# Fitting a minibinder to a LuxR family regulator

How can a small protein cover a surface that mixes greasy leucines, exposed backbone and charged side chains? That is the problem posed by this site on a LuxR family transcriptional regulator from Streptomyces. All structures and binding changes here are computed, not measured.

Target sequence: MLGGAVHDPRGIGTLTERERQVLALLGQGLANRVIARRLGIVERTAKAHVASIVEKLGVSSRLEAALMAHLHHELLCPRETVPTDTSPRANGRHLQRGC

Starting binder, 94 residues: SDAEAEAGIWATNRDIFVFIDLSYGNLDKISAGDKEENKKIALKLVKQLKKYMKEHDEVMEDDSLSSKQYLKKGMKVRAKLRKLLKKIIALANQ

A model of the two together, with the target as the first chain:
Amino acid sequence: MLGGAVHDPRGIGTLTERERQVLALLGQGLANRVIARRLGIVERTAKAHVASIVEKLGVSSRLEAALMAHLHHELLCPRETVPTDTSPRANGRHLQRGC
Amino acid sequence: SDAEAEAGIWATNRDIFVFIDLSYGNLDKISAGDKEENKKIALKLVKQLKKYMKEHDEVMEDDSLSSKQYLKKGMKVRAKLRKLLKKIIALANQ
């Protein structure tokens, strides 16, 4: 498959927690400035995380990393991810961060 | 406002994700053909797709741009990717 790396999410397990947060925001389509603002870091640090993510995922570009995150976004919420839509009516709900 | 432009950037990038995903899927159809020419055509189109993806990366990583500039430049890349997707789909269905 010509886009095979994008459909292979195995590299996500090698990311740090901060890198997973950055990757999830990439998958939402956000620019580095917005990512930095949401995480309380400077843009240079966000850019460095993006570069590390691209390398660890084995993709060829930031956009391929973002596409992988978009296609596999449920893998980026490792704690207590339940298949609820986080409706206020769900008694077992919890705040999902980075999703 | 900046918030409206950022929402536009977000929506533009979601379209781009769809166009790239569909482009790869249709390129696989072209490449699966028996003819060696089809594999060469698919590889050329992958190079053009990756060129536009790099163009998008350069926009998204340019920290000198305003939110409105991100949106404008992102929309130009989206238009190139949509035209390329239409060409790829047409070739996959011939």

Each mutant is made from the incumbent, the best design so far, and compared with it. Mutations always refer to the binder.

## 1. F17Q

F17, in the binder's first helix, rests against target G27, G29, L63, A66, L67 and H70. What happens with glutamine there?

Prediction: Binding weakens. Glutamine only grazes target L26, G27, G29, A66 and L67, suggesting that this largely nonpolar patch prefers a broad ring to a flexible amide.

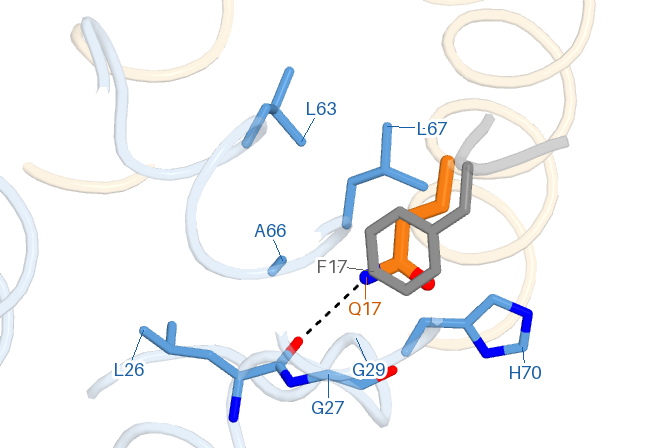
F17Q, with the old side chain gray, the new one orange, and target residues including G27, G29, A66 and L67 blue. Only one of the repeated predictions is pictured each time, with dashes for its possible hydrogen bonds; the description keeps to bonds found in a majority of the models.

## 2. L27V

Binder L27, further along that helix, just brushes target L2. How does valine compare?

Prediction: Binding is about the same. Valine sits against L2, while binder E61 loses contact with target K47; the two changes may offset each other.

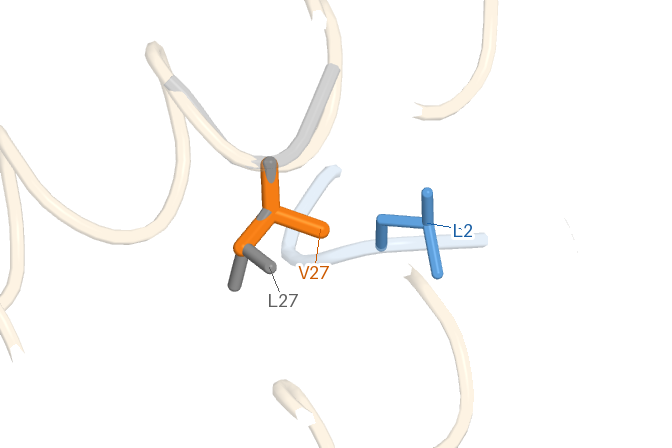
L27V beside target L2.

## 3. I20V

I20, in the first helix, lies against target L63 and L67. What does removing one carbon do?

Prediction: Binding strengthens, and this mutant becomes the incumbent. Valine keeps both leucine contacts. Binder D21 now meets target L67 and L71, and binder L27 meets target L2, although binder F17 loses contact with L63 and L67. The smaller side chain may let the helix settle more favorably.

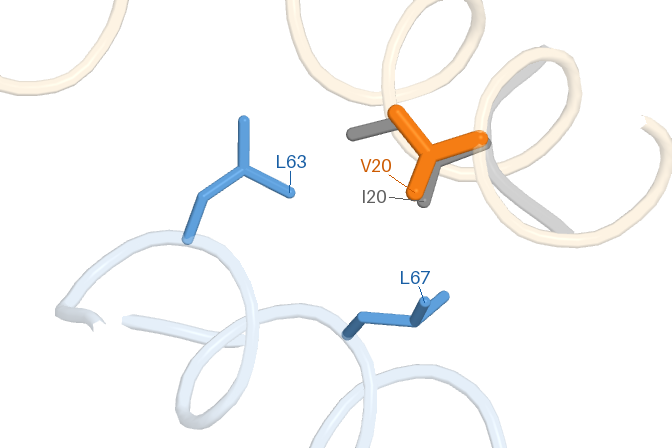
I20V with target L63 and L67.

## 4. D57E

D57, in the binder's second helix, touches target R62 and hydrogen-bonds to the backbone of target L63. Does a longer acid matter?

Prediction: There is little change in binding. Glutamate keeps both interactions, touches target S61 and adds a bond to the R62 backbone. Either length seems acceptable.

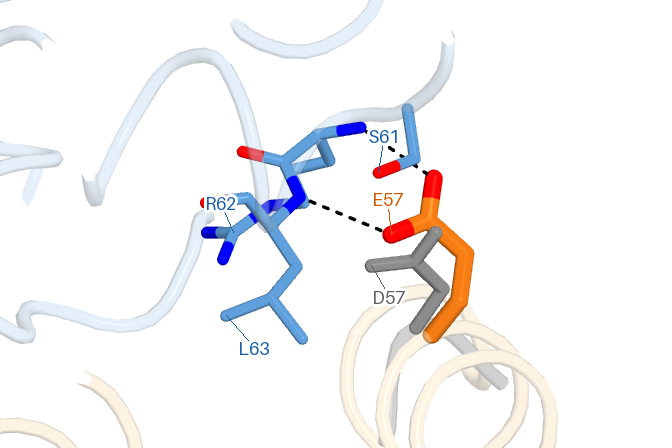
D57E with target S61, R62 and L63.

## 5. I16F

In the incumbent's first helix, I16 only grazes target L63. What follows from a larger, aromatic side chain?

Prediction: Binding weakens sharply. The ring meets L63 and binder F17 regains its leucine contacts, but binder V20 loses target L63 and binder D21 loses target L67 and L71. The bulk probably disturbs the arrangement that came with I20V.

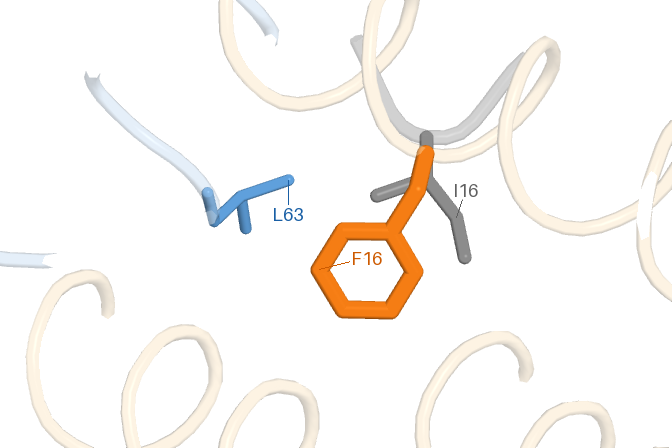
I16F beside target L63.

## 6. D57L

Binder D57 contacts target R62 and bonds to the target's L63 backbone. Can leucine, similar in shape but nonpolar, stand in?

Prediction: The mutation greatly weakens binding. Leucine touches target S61 and R62, but its side chain cannot accept a hydrogen bond, probably leaving a backbone NH unsatisfied. Some first-helix contacts also disappear.

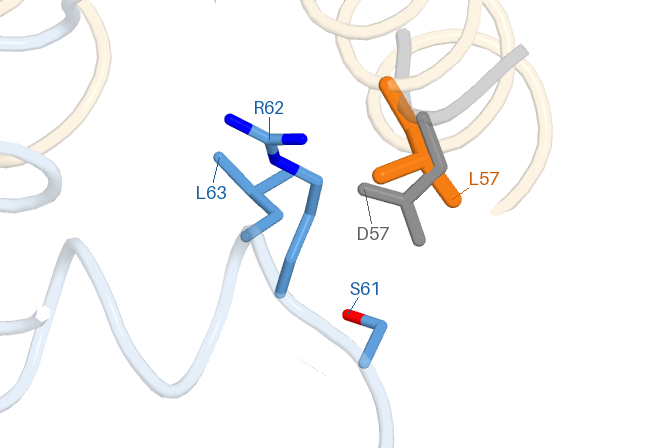
D57L with target S61, R62 and L63.

## 7. D21N

D21, in the first helix, hydrogen-bonds to target H7 and touches target L67 and L71. Does its charge matter?

Prediction: Binding holds roughly steady. Asparagine retains the leucine contacts without the H7 bond, so neither that bond nor the charge appears essential.

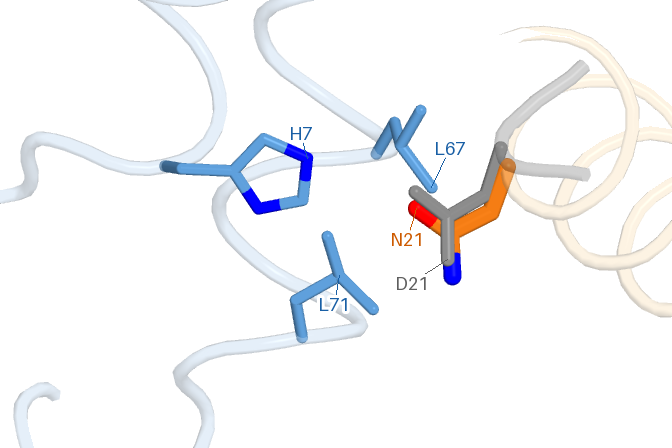
D21N with target H7, L67 and L71.

## 8. E61H

E61, in the second helix, hydrogen-bonds to target N32 and lies against target R62, forming a salt bridge. How does histidine fare?

Prediction: Binding weakens severely. The mutant cannot be placed reliably, so its contacts are unknown. A shorter, mostly neutral ring may suit this positively charged neighborhood poorly.

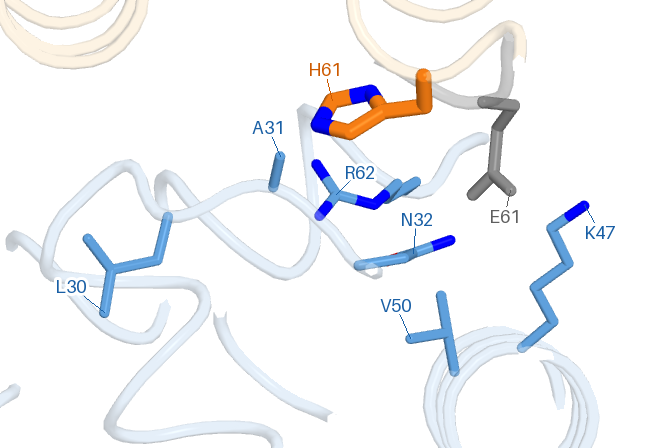
E61H with target residues including N32, K47 and R62.

## 9. L65Q

Binder L65, in a loop, hydrogen-bonds through its backbone to target R33. What does a polar side chain change?

Prediction: Binding is essentially unaffected. Glutamine makes the same backbone bond, which presumably depends little on the side chain.

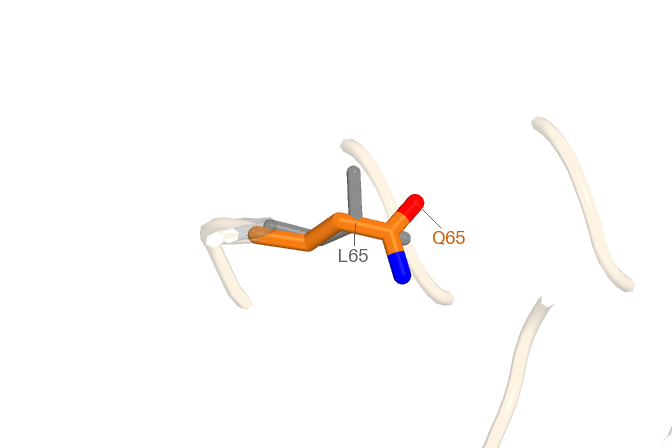
L65Q, with no target residue near enough to draw.

## 10. W10A

W10, in the first helix, hydrogen-bonds to the backbone of target Q28. What happens when it shrinks to alanine?

Prediction: The mutation strengthens binding and joins I20V in the incumbent. Alanine only skims target Q28, G29 and L30, but binder R14 now rests on Q28. Removing the bulky ring may give that arginine room.

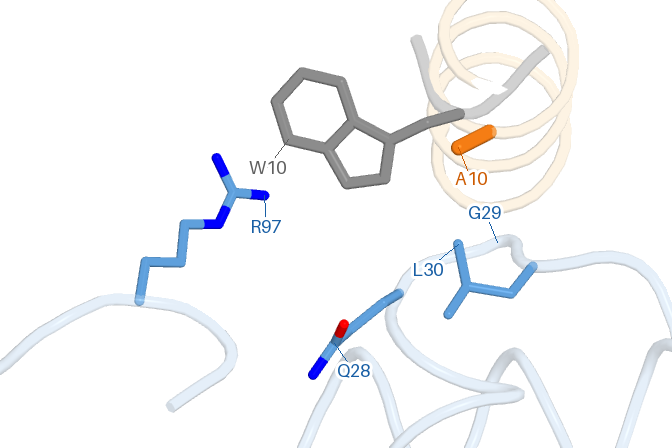
W10A with target Q28, G29, L30 and R97.

## 11. K50R

K50, in the second helix, forms a salt bridge with target E64. Is arginine equivalent?

Prediction: Binding hardly shifts. Arginine loses the bridge and merely brushes target L2, suggesting that this charge pair contributes little.

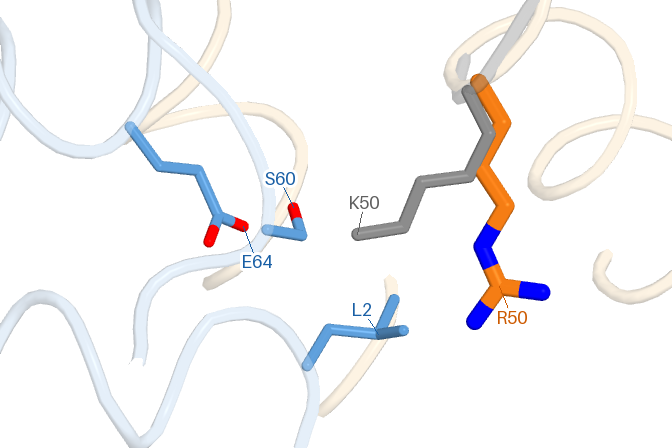
K50R with target L2, S60 and E64.

## 12. I9Q

I9, in the first helix, makes glancing contact with target G29. What does an amide do here?

Prediction: Binding stays about level. Glutamine bonds to the G29 backbone, and contacts elsewhere are both gained and lost. The new bond may only repay the cost of displacing water.

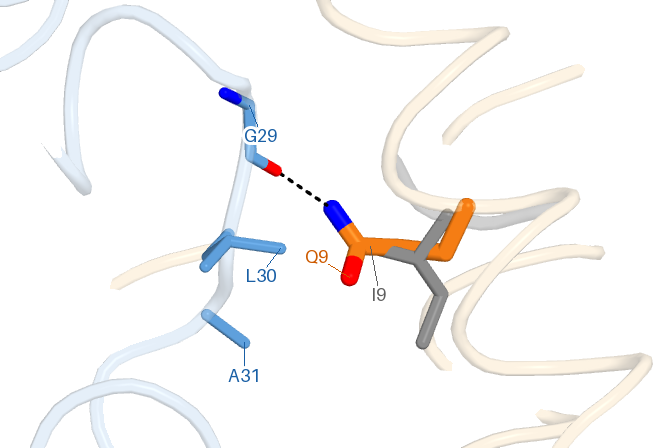
I9Q with target G29, L30 and A31.

## 13. N13Y

N13, in the first helix, sits against target G29 and bonds to its backbone. How does tyrosine compare?

Prediction: Binding becomes far weaker. Tyrosine touches target G29, L63 and A66 but loses the backbone bond. Binder R14 also leaves target Q28, and binder E6 loses its salt bridge to target R37. The ring probably displaces this polar stretch of the interface.

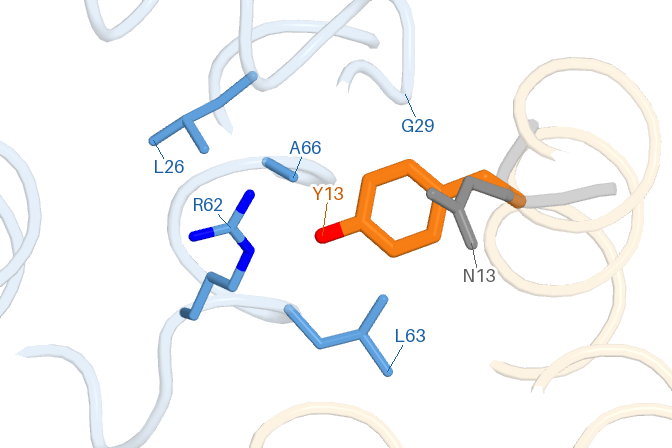
N13Y with target residues including G29, L63 and A66.

## 14. D57N

The incumbent's D57 hydrogen-bonds to the backbone of target L63. What if the acid becomes a neutral amide?

Prediction: No clear change in binding results. Asparagine keeps that bond and adds another to target S61. Taken with glutamate and leucine, this suggests that accepting a hydrogen bond matters more here than charge.

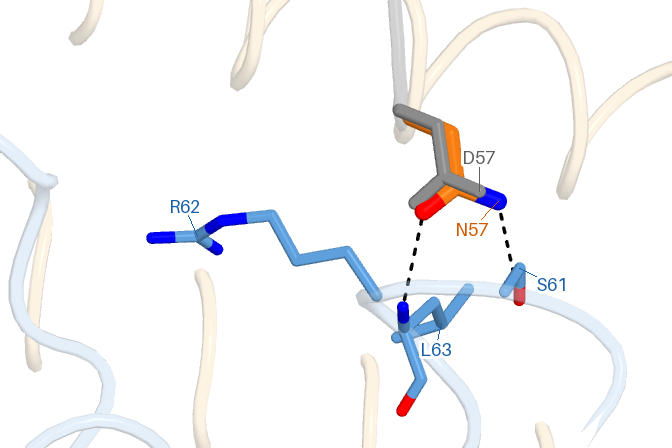
D57N with target S61, R62 and L63.

## 15. V20G

Binder V20 lies against target L63 and L67. What comes of removing its side chain altogether?

Prediction: The mutation weakens binding. Glycine scarcely reaches L67, and binder D21 loses its contact with that leucine. Lost nonpolar packing and glycine's tendency to destabilize helices are both plausible causes.

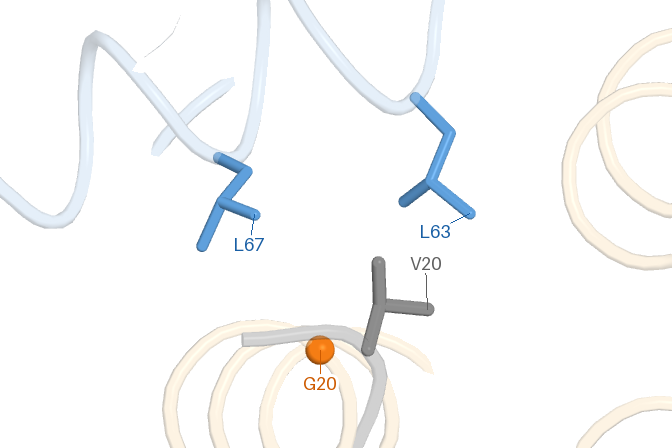
V20G with target L63 and L67.

## 16. Q48I

Q48, in the binder's second helix, has no consistent contact with the target. Does isoleucine make a difference?

Prediction: Binding remains much as it was, probably because isoleucine does not steadily engage the target either.

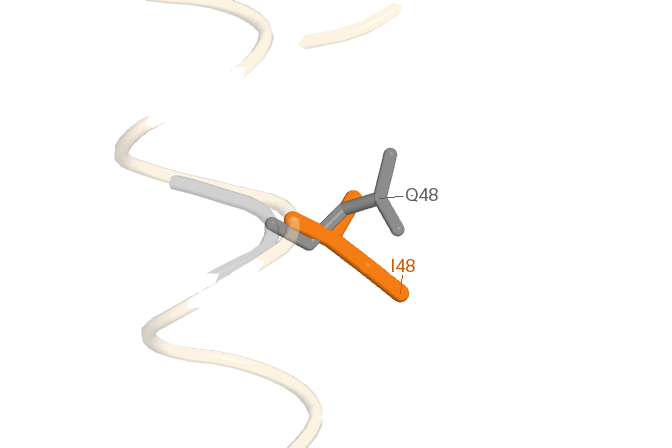
Q48I, with no target residue near enough to draw.

## 17. D63R

Binder loop residue D63 forms a salt bridge with target K47 but lies near the similarly charged target E43. What does reversing its charge do?

Prediction: Binding is nearly unchanged. Arginine touches E43 and bonds through its backbone to target R33, but approaches the positive target R44. The K47 bridge disappears, as do binder E61's bonds to target N32, K47 and R62. Gains and losses may cancel.

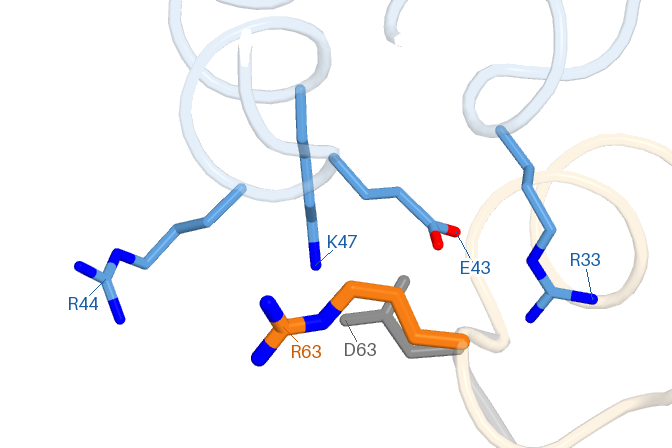
D63R with target R33, E43, R44 and K47.

## What this target wants

The best design is W10A/I20V, which is predicted to bind far more strongly than the starting binder.

Final sequence: SDAEAEAGIAATNRDIFVFVDLSYGNLDKISAGDKEENKKIALKLVKQLKKYMKEHDEVMEDDSLSSKQYLKKGMKVRAKLRKLLKKIIALANQ

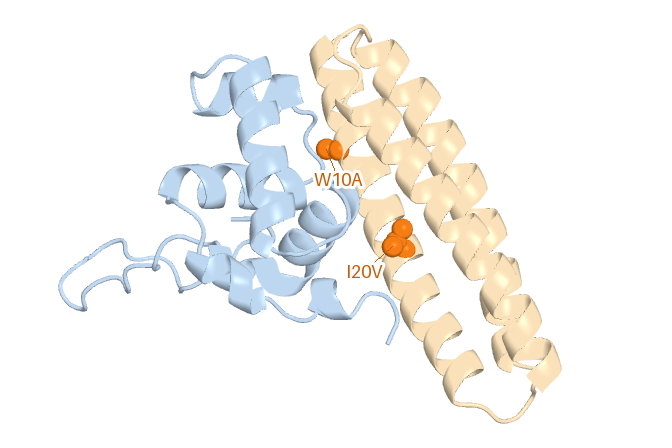
The final complex, with the target pale blue, the binder pale orange, and the side chains changed by W10A/I20V as orange spheres.

The predictions favor a first helix with carefully sized nonpolar side chains facing the target surface around L63 and L67. Binder position 17 prefers phenylalanine to glutamine, position 16 prefers isoleucine to phenylalanine, and position 20 does better with valine than with isoleucine or glycine. At position 10, alanine is favored over tryptophan.

Around that patch, they favor polar binder residues: asparagine at 13 for the target's G29 backbone, a hydrogen-bond acceptor at 57 for its L63 backbone, and glutamate over histidine at 61, although that glutamate's individual bonds seem dispensable. Binder positions 9, 21, 27, 48, 50, 63 and 65 each tolerate the one substitution tried.

Above all, the predictions argue against bulky rings at 13 and 16, leucine at 57 and histidine at 61. They favor side chains that fit while letting their neighbors reach the target.